Designing a minibinder against a MarR family regulator

The target is a MarR family winged helix-turn-helix transcriptional regulator from Actinomycetes.

Target sequence: MLCRLLQQSFDAFDEAAAARLGVNRTDLRALDVVLGAGPVTAGELTAALRLSPAATTTVIDRLERSGLVARTRDSTNRRRVLVEATTAARAAEREIYRPVGEAGLHALARYDRAQLEAILDFLTTARRLQQEHAERVAAGPLLIP

Starting minibinder: MTPEEKEDRKWGLRPQEKMLKSWLRGMKELSAGDKLDVELYDRLINIVDLIYNDFYEAVDKAP

Structure prediction before any mutation:
């Protein structure tokens, strides 16, 4: 229950971020990969996104039109085209994500060791219980014929 | 779910996984190298990773 509410909060943030950048969610996912990995080929991006090559090209085209990525030729291999984030994309990332990263770090870094051990124990226990009871439910008979 | 719907759902989870791990890594860096604190943060990062991988596997197995 609480994990679903937390997921909804992250989804809302992601939608706001996409809106601020003027892109859709797929485009934001692609941009995130490029920002995190640095220059990548279209093939690497296709693999990371698990899209078709044609869909990846469409995403790259939209991001390029928005000024968020650029295609460049690799100076060491001119047949190789790299996709990399622009200065505008990096500035936007900092404006959108840096404040929440810093706020979270400030709010969360004050836990002492005992509190962190309790959080770890809670997460470990919750995961184990979910796995055990998911197996129990999956092994049971159909309840609604 | 279609394969496309499964991928979209998994991508909906990645921002929260990434943010949680980013916070934990920042907290680890601030611990200034205390070995017991570093180990504890690494265990927290690992349990987050395992929990989200469970989610991804559950999505992939969905009918």

The structures here are computed rather than measured, so every effect on binding is a prediction.

The first design swaps four binder residues: E7Q, G12Y, L40D and I51Y. On the target, Glu7 pairs with Arg50, Gly12 grazes Asp11 and Arg25, Leu40 rests against Arg113, Leu116 and Glu117, and Ile51 meets Leu123 and Arg127. In silico, affinity falls far below that of the start, which remains the working design. No reliable complex emerges; a charge beside the target's Leu116 or crowding by the tyrosines could be responsible.

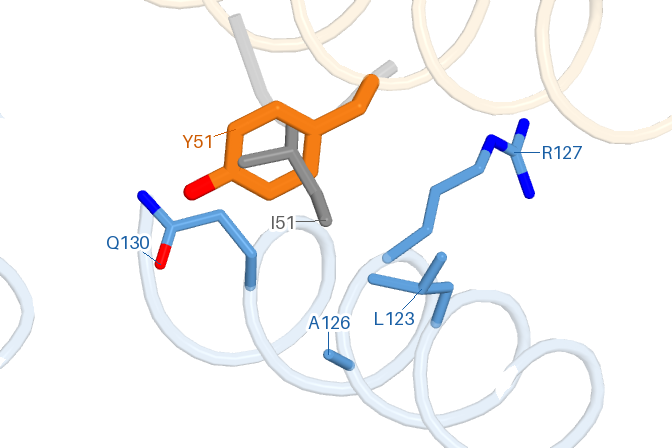
I51Y, with the old side chain gray, the new one orange, and target Leu123, Ala126, Arg127 and Gln130 blue. Only one of the repeated predictions is pictured each time, with dashes for its possible hydrogen bonds; a bond that most other predictions lack is treated as absent in the text.

Next come L20Y and D37A. Leu20 has no steady partner, while Asp37 forms a salt bridge with target Arg113. Predicted affinity goes up, and both swaps enter the working design. Tyr20 reaches target Phe10, whereas Ala37 only brushes Arg113 and binder Trp23 leaves target Leu108. The new aromatic contact plausibly outweighs those losses, though neither swap is tested alone.

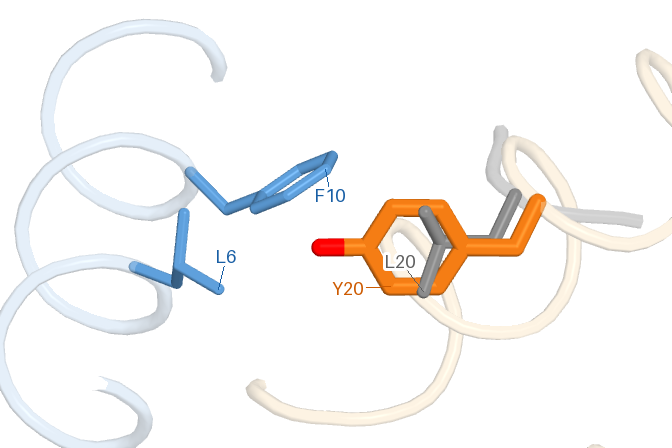
L20Y beside target Leu6 and Phe10.

Q16T and D54N replace a glutamine lying against target Phe10 and an aspartate paired with target Arg127. The change is predicted to decrease affinity sharply and is dropped. There is no dependable pose to inspect, but threonine is shorter and less comfortable in a helix, and asparagine cannot form a salt bridge.

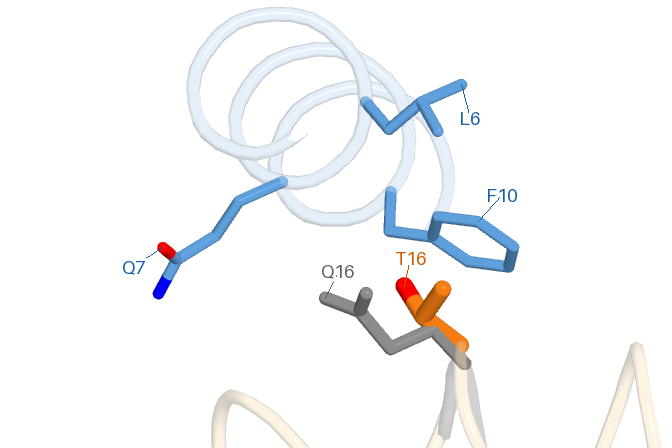
Q16T laid onto the earlier pose, with target Leu6, Gln7 and Phe10.

Now take P3E, S31K and L36E. Pro3 and Ser31 lack steady contacts, and Leu36 makes a backbone hydrogen bond to target Arg113. So here's the deal: predicted binding is about the same, and the working design stands. Glu3 only skims target Arg50, Lys31 finds no partner and Glu36 keeps the backbone bond, so the interface appears little changed.

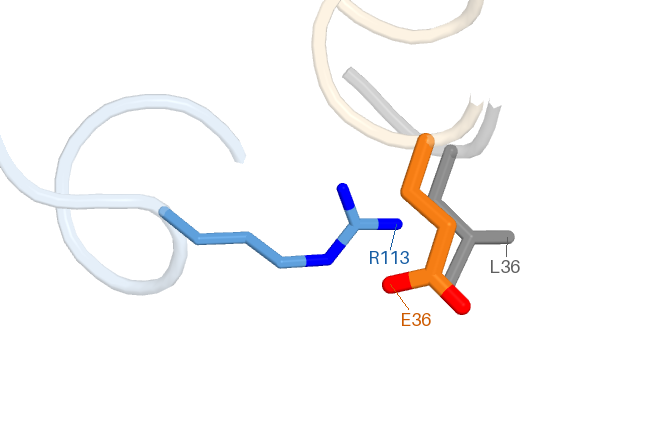
L36E beside target Arg113.

L36I and L50K alter that same Leu36 and a leucine resting on target Arg127. In silico, affinity is on par with the working design, so neither is kept. Ile36 leans on target Arg113, and Lys50 still meets Arg127, perhaps because its long carbon chain can stand in for leucine.

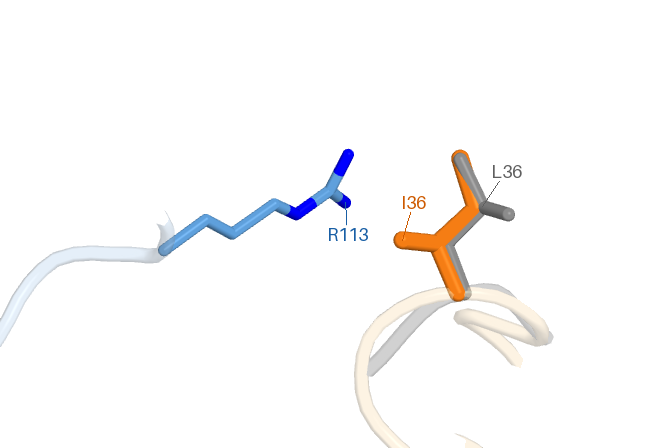
L36I beside target Arg113.

L36Y and I47K change Leu36 again, along with an isoleucine nestled against target Leu120, Leu123 and Thr124. Predicted affinity goes down steeply, and both are discarded. The complex cannot be modelled with confidence. A positive charge near those leucines may be costly, although the bulky tyrosine could contribute.

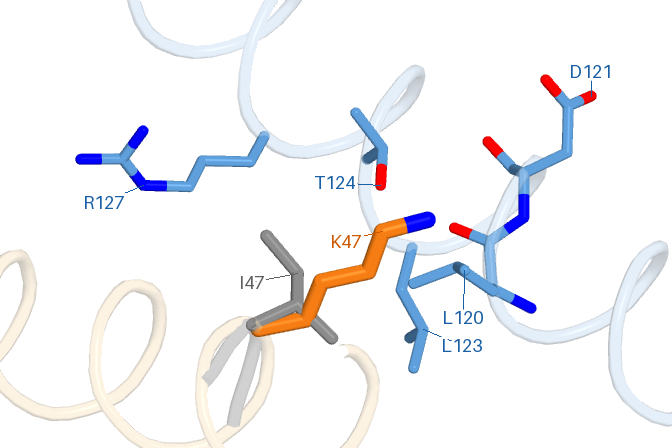
I47K laid onto the earlier pose, with target Leu120, Asp121, Leu123, Thr124 and Arg127.

Another design combines P3E, P15K and I47Q. Pro3 has no steady partner, Pro15 touches target Asp14, and Ile47 covers the patch just described. The change increases modelled affinity, and all three swaps carry forward. On the target, Glu3 pairs with Arg50, Lys15 pairs with Asp14 and hydrogen bonds to Tyr97, and Gln47 keeps the packing while hydrogen bonding to Thr124. Together these probably outweigh the salt bridges lost from binder Glu7 and Lys18 to target Arg50 and Asp32.

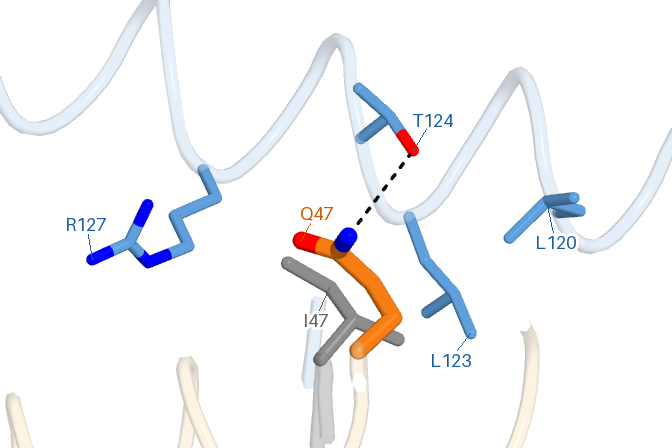
I47Q among target Leu120, Leu123, Thr124 and Arg127.

S31K and L36E return on this background, where Ser31 is free and Leu36 lies against target Arg113. Here's the deal with this pair: expected binding is about the same, and neither is retained. Lys31 remains unengaged. Glu36 gains a salt bridge to Arg113 and binder Leu30 meets target Leu105, so the contacts don't explain the flat result.

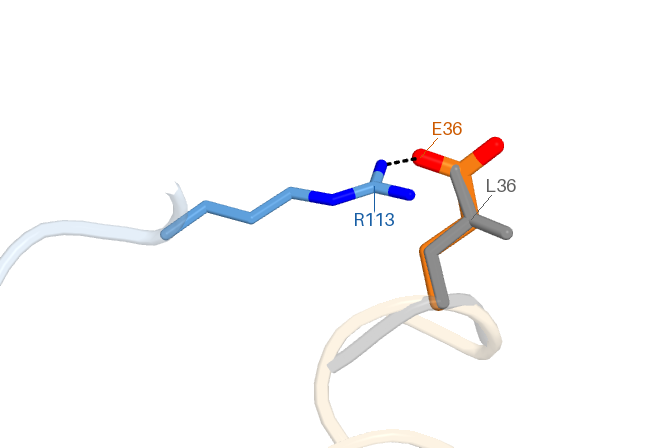
L36E with target Arg113.

Next are E4M, D8K, W23A and Y41D. On the target, Glu4 touches Arg50 and Leu51, Asp8 bridges Arg25 and Arg29, Trp23 lies over Gly104 and bonds to the Val100 backbone, and Tyr41 meets Leu116. In silico, affinity declines drastically, and the set is rejected. No convincing pose results. Likely problems include a lysine facing arginines, a missing tryptophan ring and an acid against a leucine.

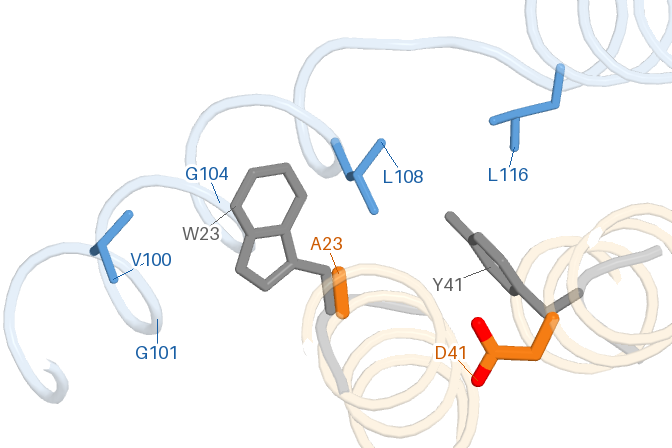
W23A and Y41D laid onto the earlier pose, with target Val100, Gly101, Gly104, Leu108 and Leu116.

W23L, L40I, Q47H and L50R replace that tryptophan, the leucine on target Leu116 and Glu117, the glutamine bonded to target Thr124, and the leucine on target Arg127. Predicted affinity goes far down, leaving the working design unchanged. The binder's placement is uncertain, but leucine cannot supply tryptophan's side-chain hydrogen bond, and the new arginine may repel Arg127.

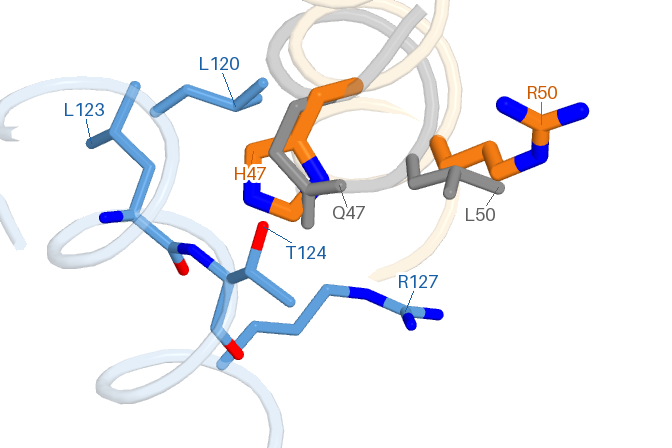
Q47H and L50R laid onto the earlier pose, with target Leu120, Leu123, Thr124 and Arg127.

E3D, L36E, A37D and Q47E follow. On the target, Glu3 pairs with Arg50, Leu36 touches Arg113, Ala37 grazes it, and Gln47 bonds to Thr124. The change does not appreciably alter computed affinity and is set aside. Asp3 and Glu47 preserve the old contacts, while Glu36 and Asp37 both pair with Arg113. Any benefit might be offset by placing Glu47's charge against the target's leucines.

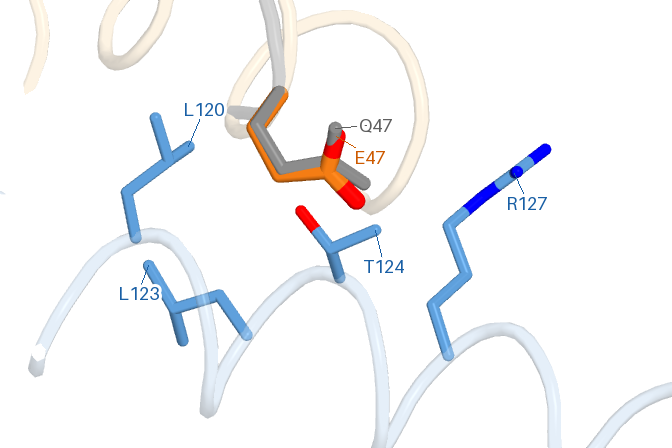
Q47E among target Leu120, Leu123, Thr124 and Arg127.

Now consider S31K, G33K, L36E and A37D. Ser31 and the loop residue Gly33 have no steady contacts, while Leu36 and Ala37 sit by target Arg113. So here's the deal: this variant is predicted to bind better and becomes the working design. Lys31 now hydrogen bonds to the backbone of target Ala109 and Tyr111, both acids pair with Arg113, and Lys33 stays free. Binder Trp23 also regains target Gly101 and Leu108. Since S31K and the two acids appeared earlier without a gain, the benefit may depend on the combination.

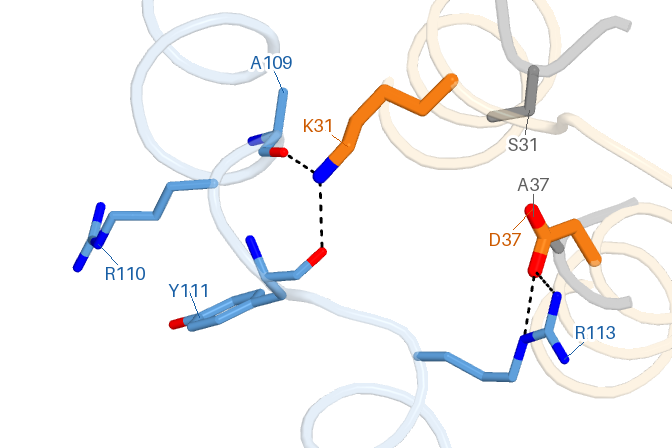
S31K and A37D with target Ala109, Arg110, Tyr111 and Arg113.

D8E and D54H change the aspartate bridging target Arg25 and Arg29 and the one paired with target Arg127. In silico, affinity declines relative to the working design, so both aspartates stay. Glu8 keeps a salt bridge only to Arg25, and His54 hydrogen bonds to target Arg127 and Gln131. Losing two charge pairs is a plausible cause, alongside binder Gln47 losing its bond to target Thr124.

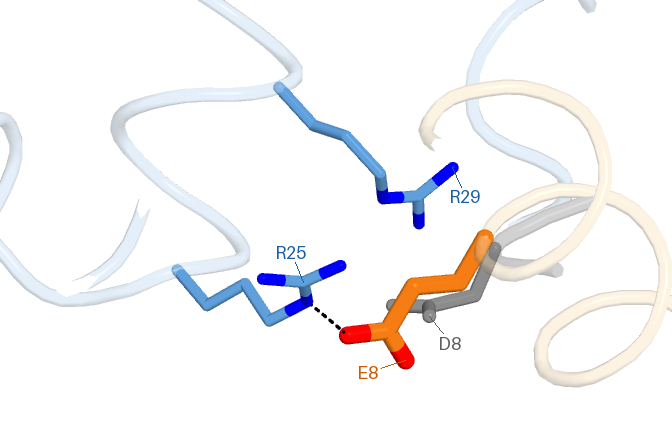
D8E beside target Arg25 and Arg29.

K31L and I51T replace the lysine bonded to the target backbone and the isoleucine against target Leu123 and Arg127. Predicted affinity goes down, and neither is adopted. Leu31 touches target Ala109 without the hydrogen bonds, while Thr51 loses Leu123 and hardly reaches Arg127. Either loss could account for the drop.

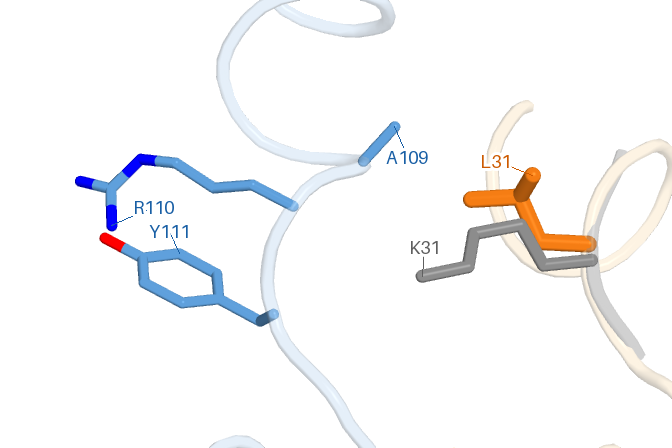
K31L beside target Ala109, Arg110 and Tyr111.

Then come E7D, R9M and L44I. Glu7 lies against target Leu49 and Arg50, Arg9 has no steady partner, and Leu44 fits among target Leu116, Ile119 and Leu120. The change decreases modelled affinity and is not kept. Asp7 pairs with target Arg50 but leaves Leu49, Met9 grazes target Gln7, and Ile44 no longer reaches Ile119. Poorer packing is a likely reason, since isoleucine matches leucine in size but branches closer to the backbone.

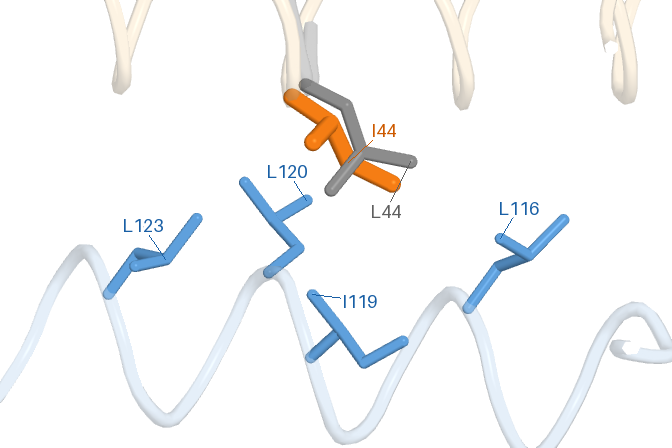
L44I among target Leu116, Ile119, Leu120 and Leu123.

D34R, L50S and D54L affect the loop aspartate paired with target Arg113 and the leucine and aspartate that meet target Arg127. Here's the deal with this one: it is expected to bind worse, and the working design holds. Arg34 puts a like charge near Arg113, Ser50 still touches Arg127, and Leu54 rests on target Arg127 and Gln131. The added packing apparently cannot repay the repulsion and two lost salt bridges.

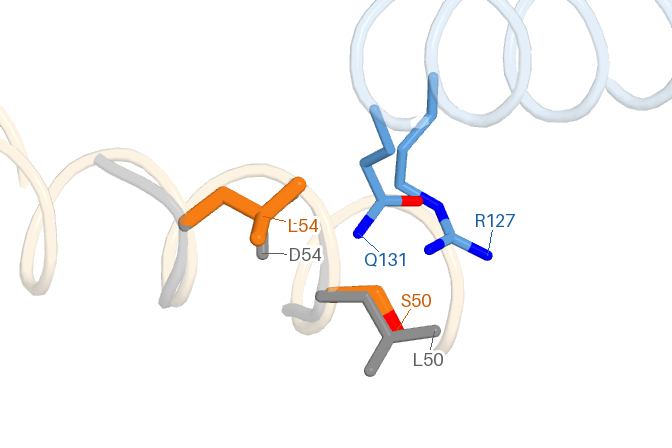
D54L and L50S with target Arg127 and Gln131.

D8N, Q47E and F55L come next. On the target, Asp8 bridges Arg25 and Arg29, Gln47 bonds to Thr124, and Phe55 lightly touches Gln7. In silico, affinity declines, so the swaps are dropped. Asn8 trades its salt bridges for hydrogen bonds to target Thr26 and Arg29, Glu47 packs without the Thr124 bond, and Leu55 remains peripheral. Q47E appeared earlier without a net penalty, which points tentatively to the charge lost at position 8.

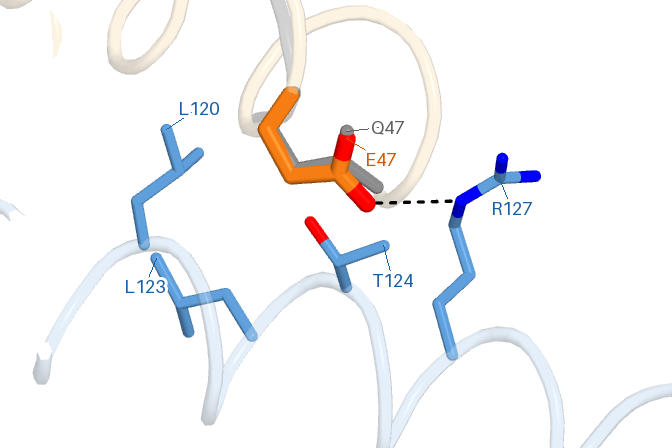
Q47E with target Leu120, Leu123, Thr124 and Arg127.

Q16G, R43P, L44R and L50Y span both binder helices. On the target, Gln16 meets Gln7 and Phe10, Arg43 touches Leu120, Leu44 sits among Leu116, Ile119 and Leu120, and Leu50 rests on Arg127. Predicted affinity goes down heavily, and none is retained. No trustworthy pose is found. Glycine and proline may destabilize the helices, and arginine probably suits the greasy site at position 44 poorly.

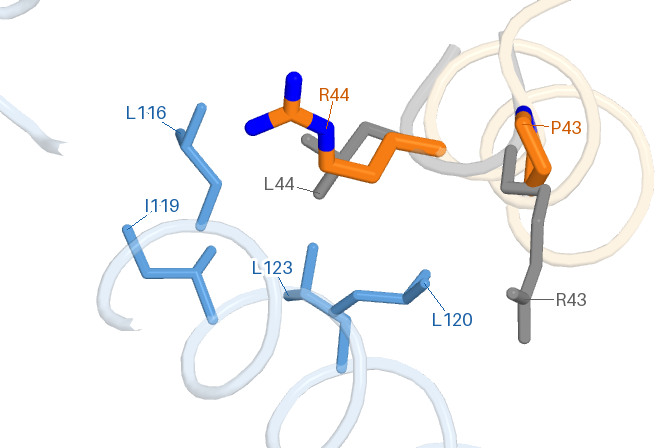
L44R and R43P laid onto the earlier pose, with target Leu116, Ile119, Leu120 and Leu123.

The best design overall carries P3E, P15K, L20Y, S31K, G33K, L36E and I47Q, with Asp37 restored. It is predicted to bind far better than the start, with a confidently modelled interface.

Final sequence: MTEEEKEDRKWGLRKQEKMYKSWLRGMKELKAKDKEDVELYDRLINQVDLIYNDFYEAVDKAP

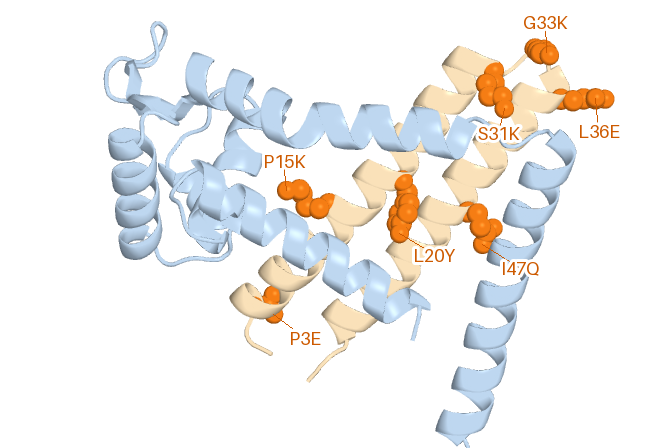
The whole final complex, with the target pale blue, the binder pale orange and side chains that differ from the start as orange spheres.

For this target, the predictions favor acids facing its arginines: binder position 3 at Arg50, an aspartate at 8 between Arg25 and Arg29, positions 34, 36 and 37 around Arg113, and an aspartate at 54 against Arg127. They favor lysine at 15, reaching target Asp14, Asp32 and Tyr97, and at 31, provided it engages the target backbone.

The favored packing comes from binder Gln16, Met19 and Tyr20 around target Phe10, and binder Trp23 over target Gly101, Gly104 and Leu108. Binder Leu40, Tyr41, Leu44 and Ile51 follow the target's hydrophobic stripe from Leu116 to Leu123, where a glutamine at 47 can both pack and hydrogen bond. Because the swaps came in groups, each preference is an inference. Taken together, the predictions argue against neutralizing positions 8 or 54, putting positive charges at 8, 34 or 47, introducing charges at 40, 41 or 44, shrinking 16, 23 or 51, and placing glycine or proline mid-helix.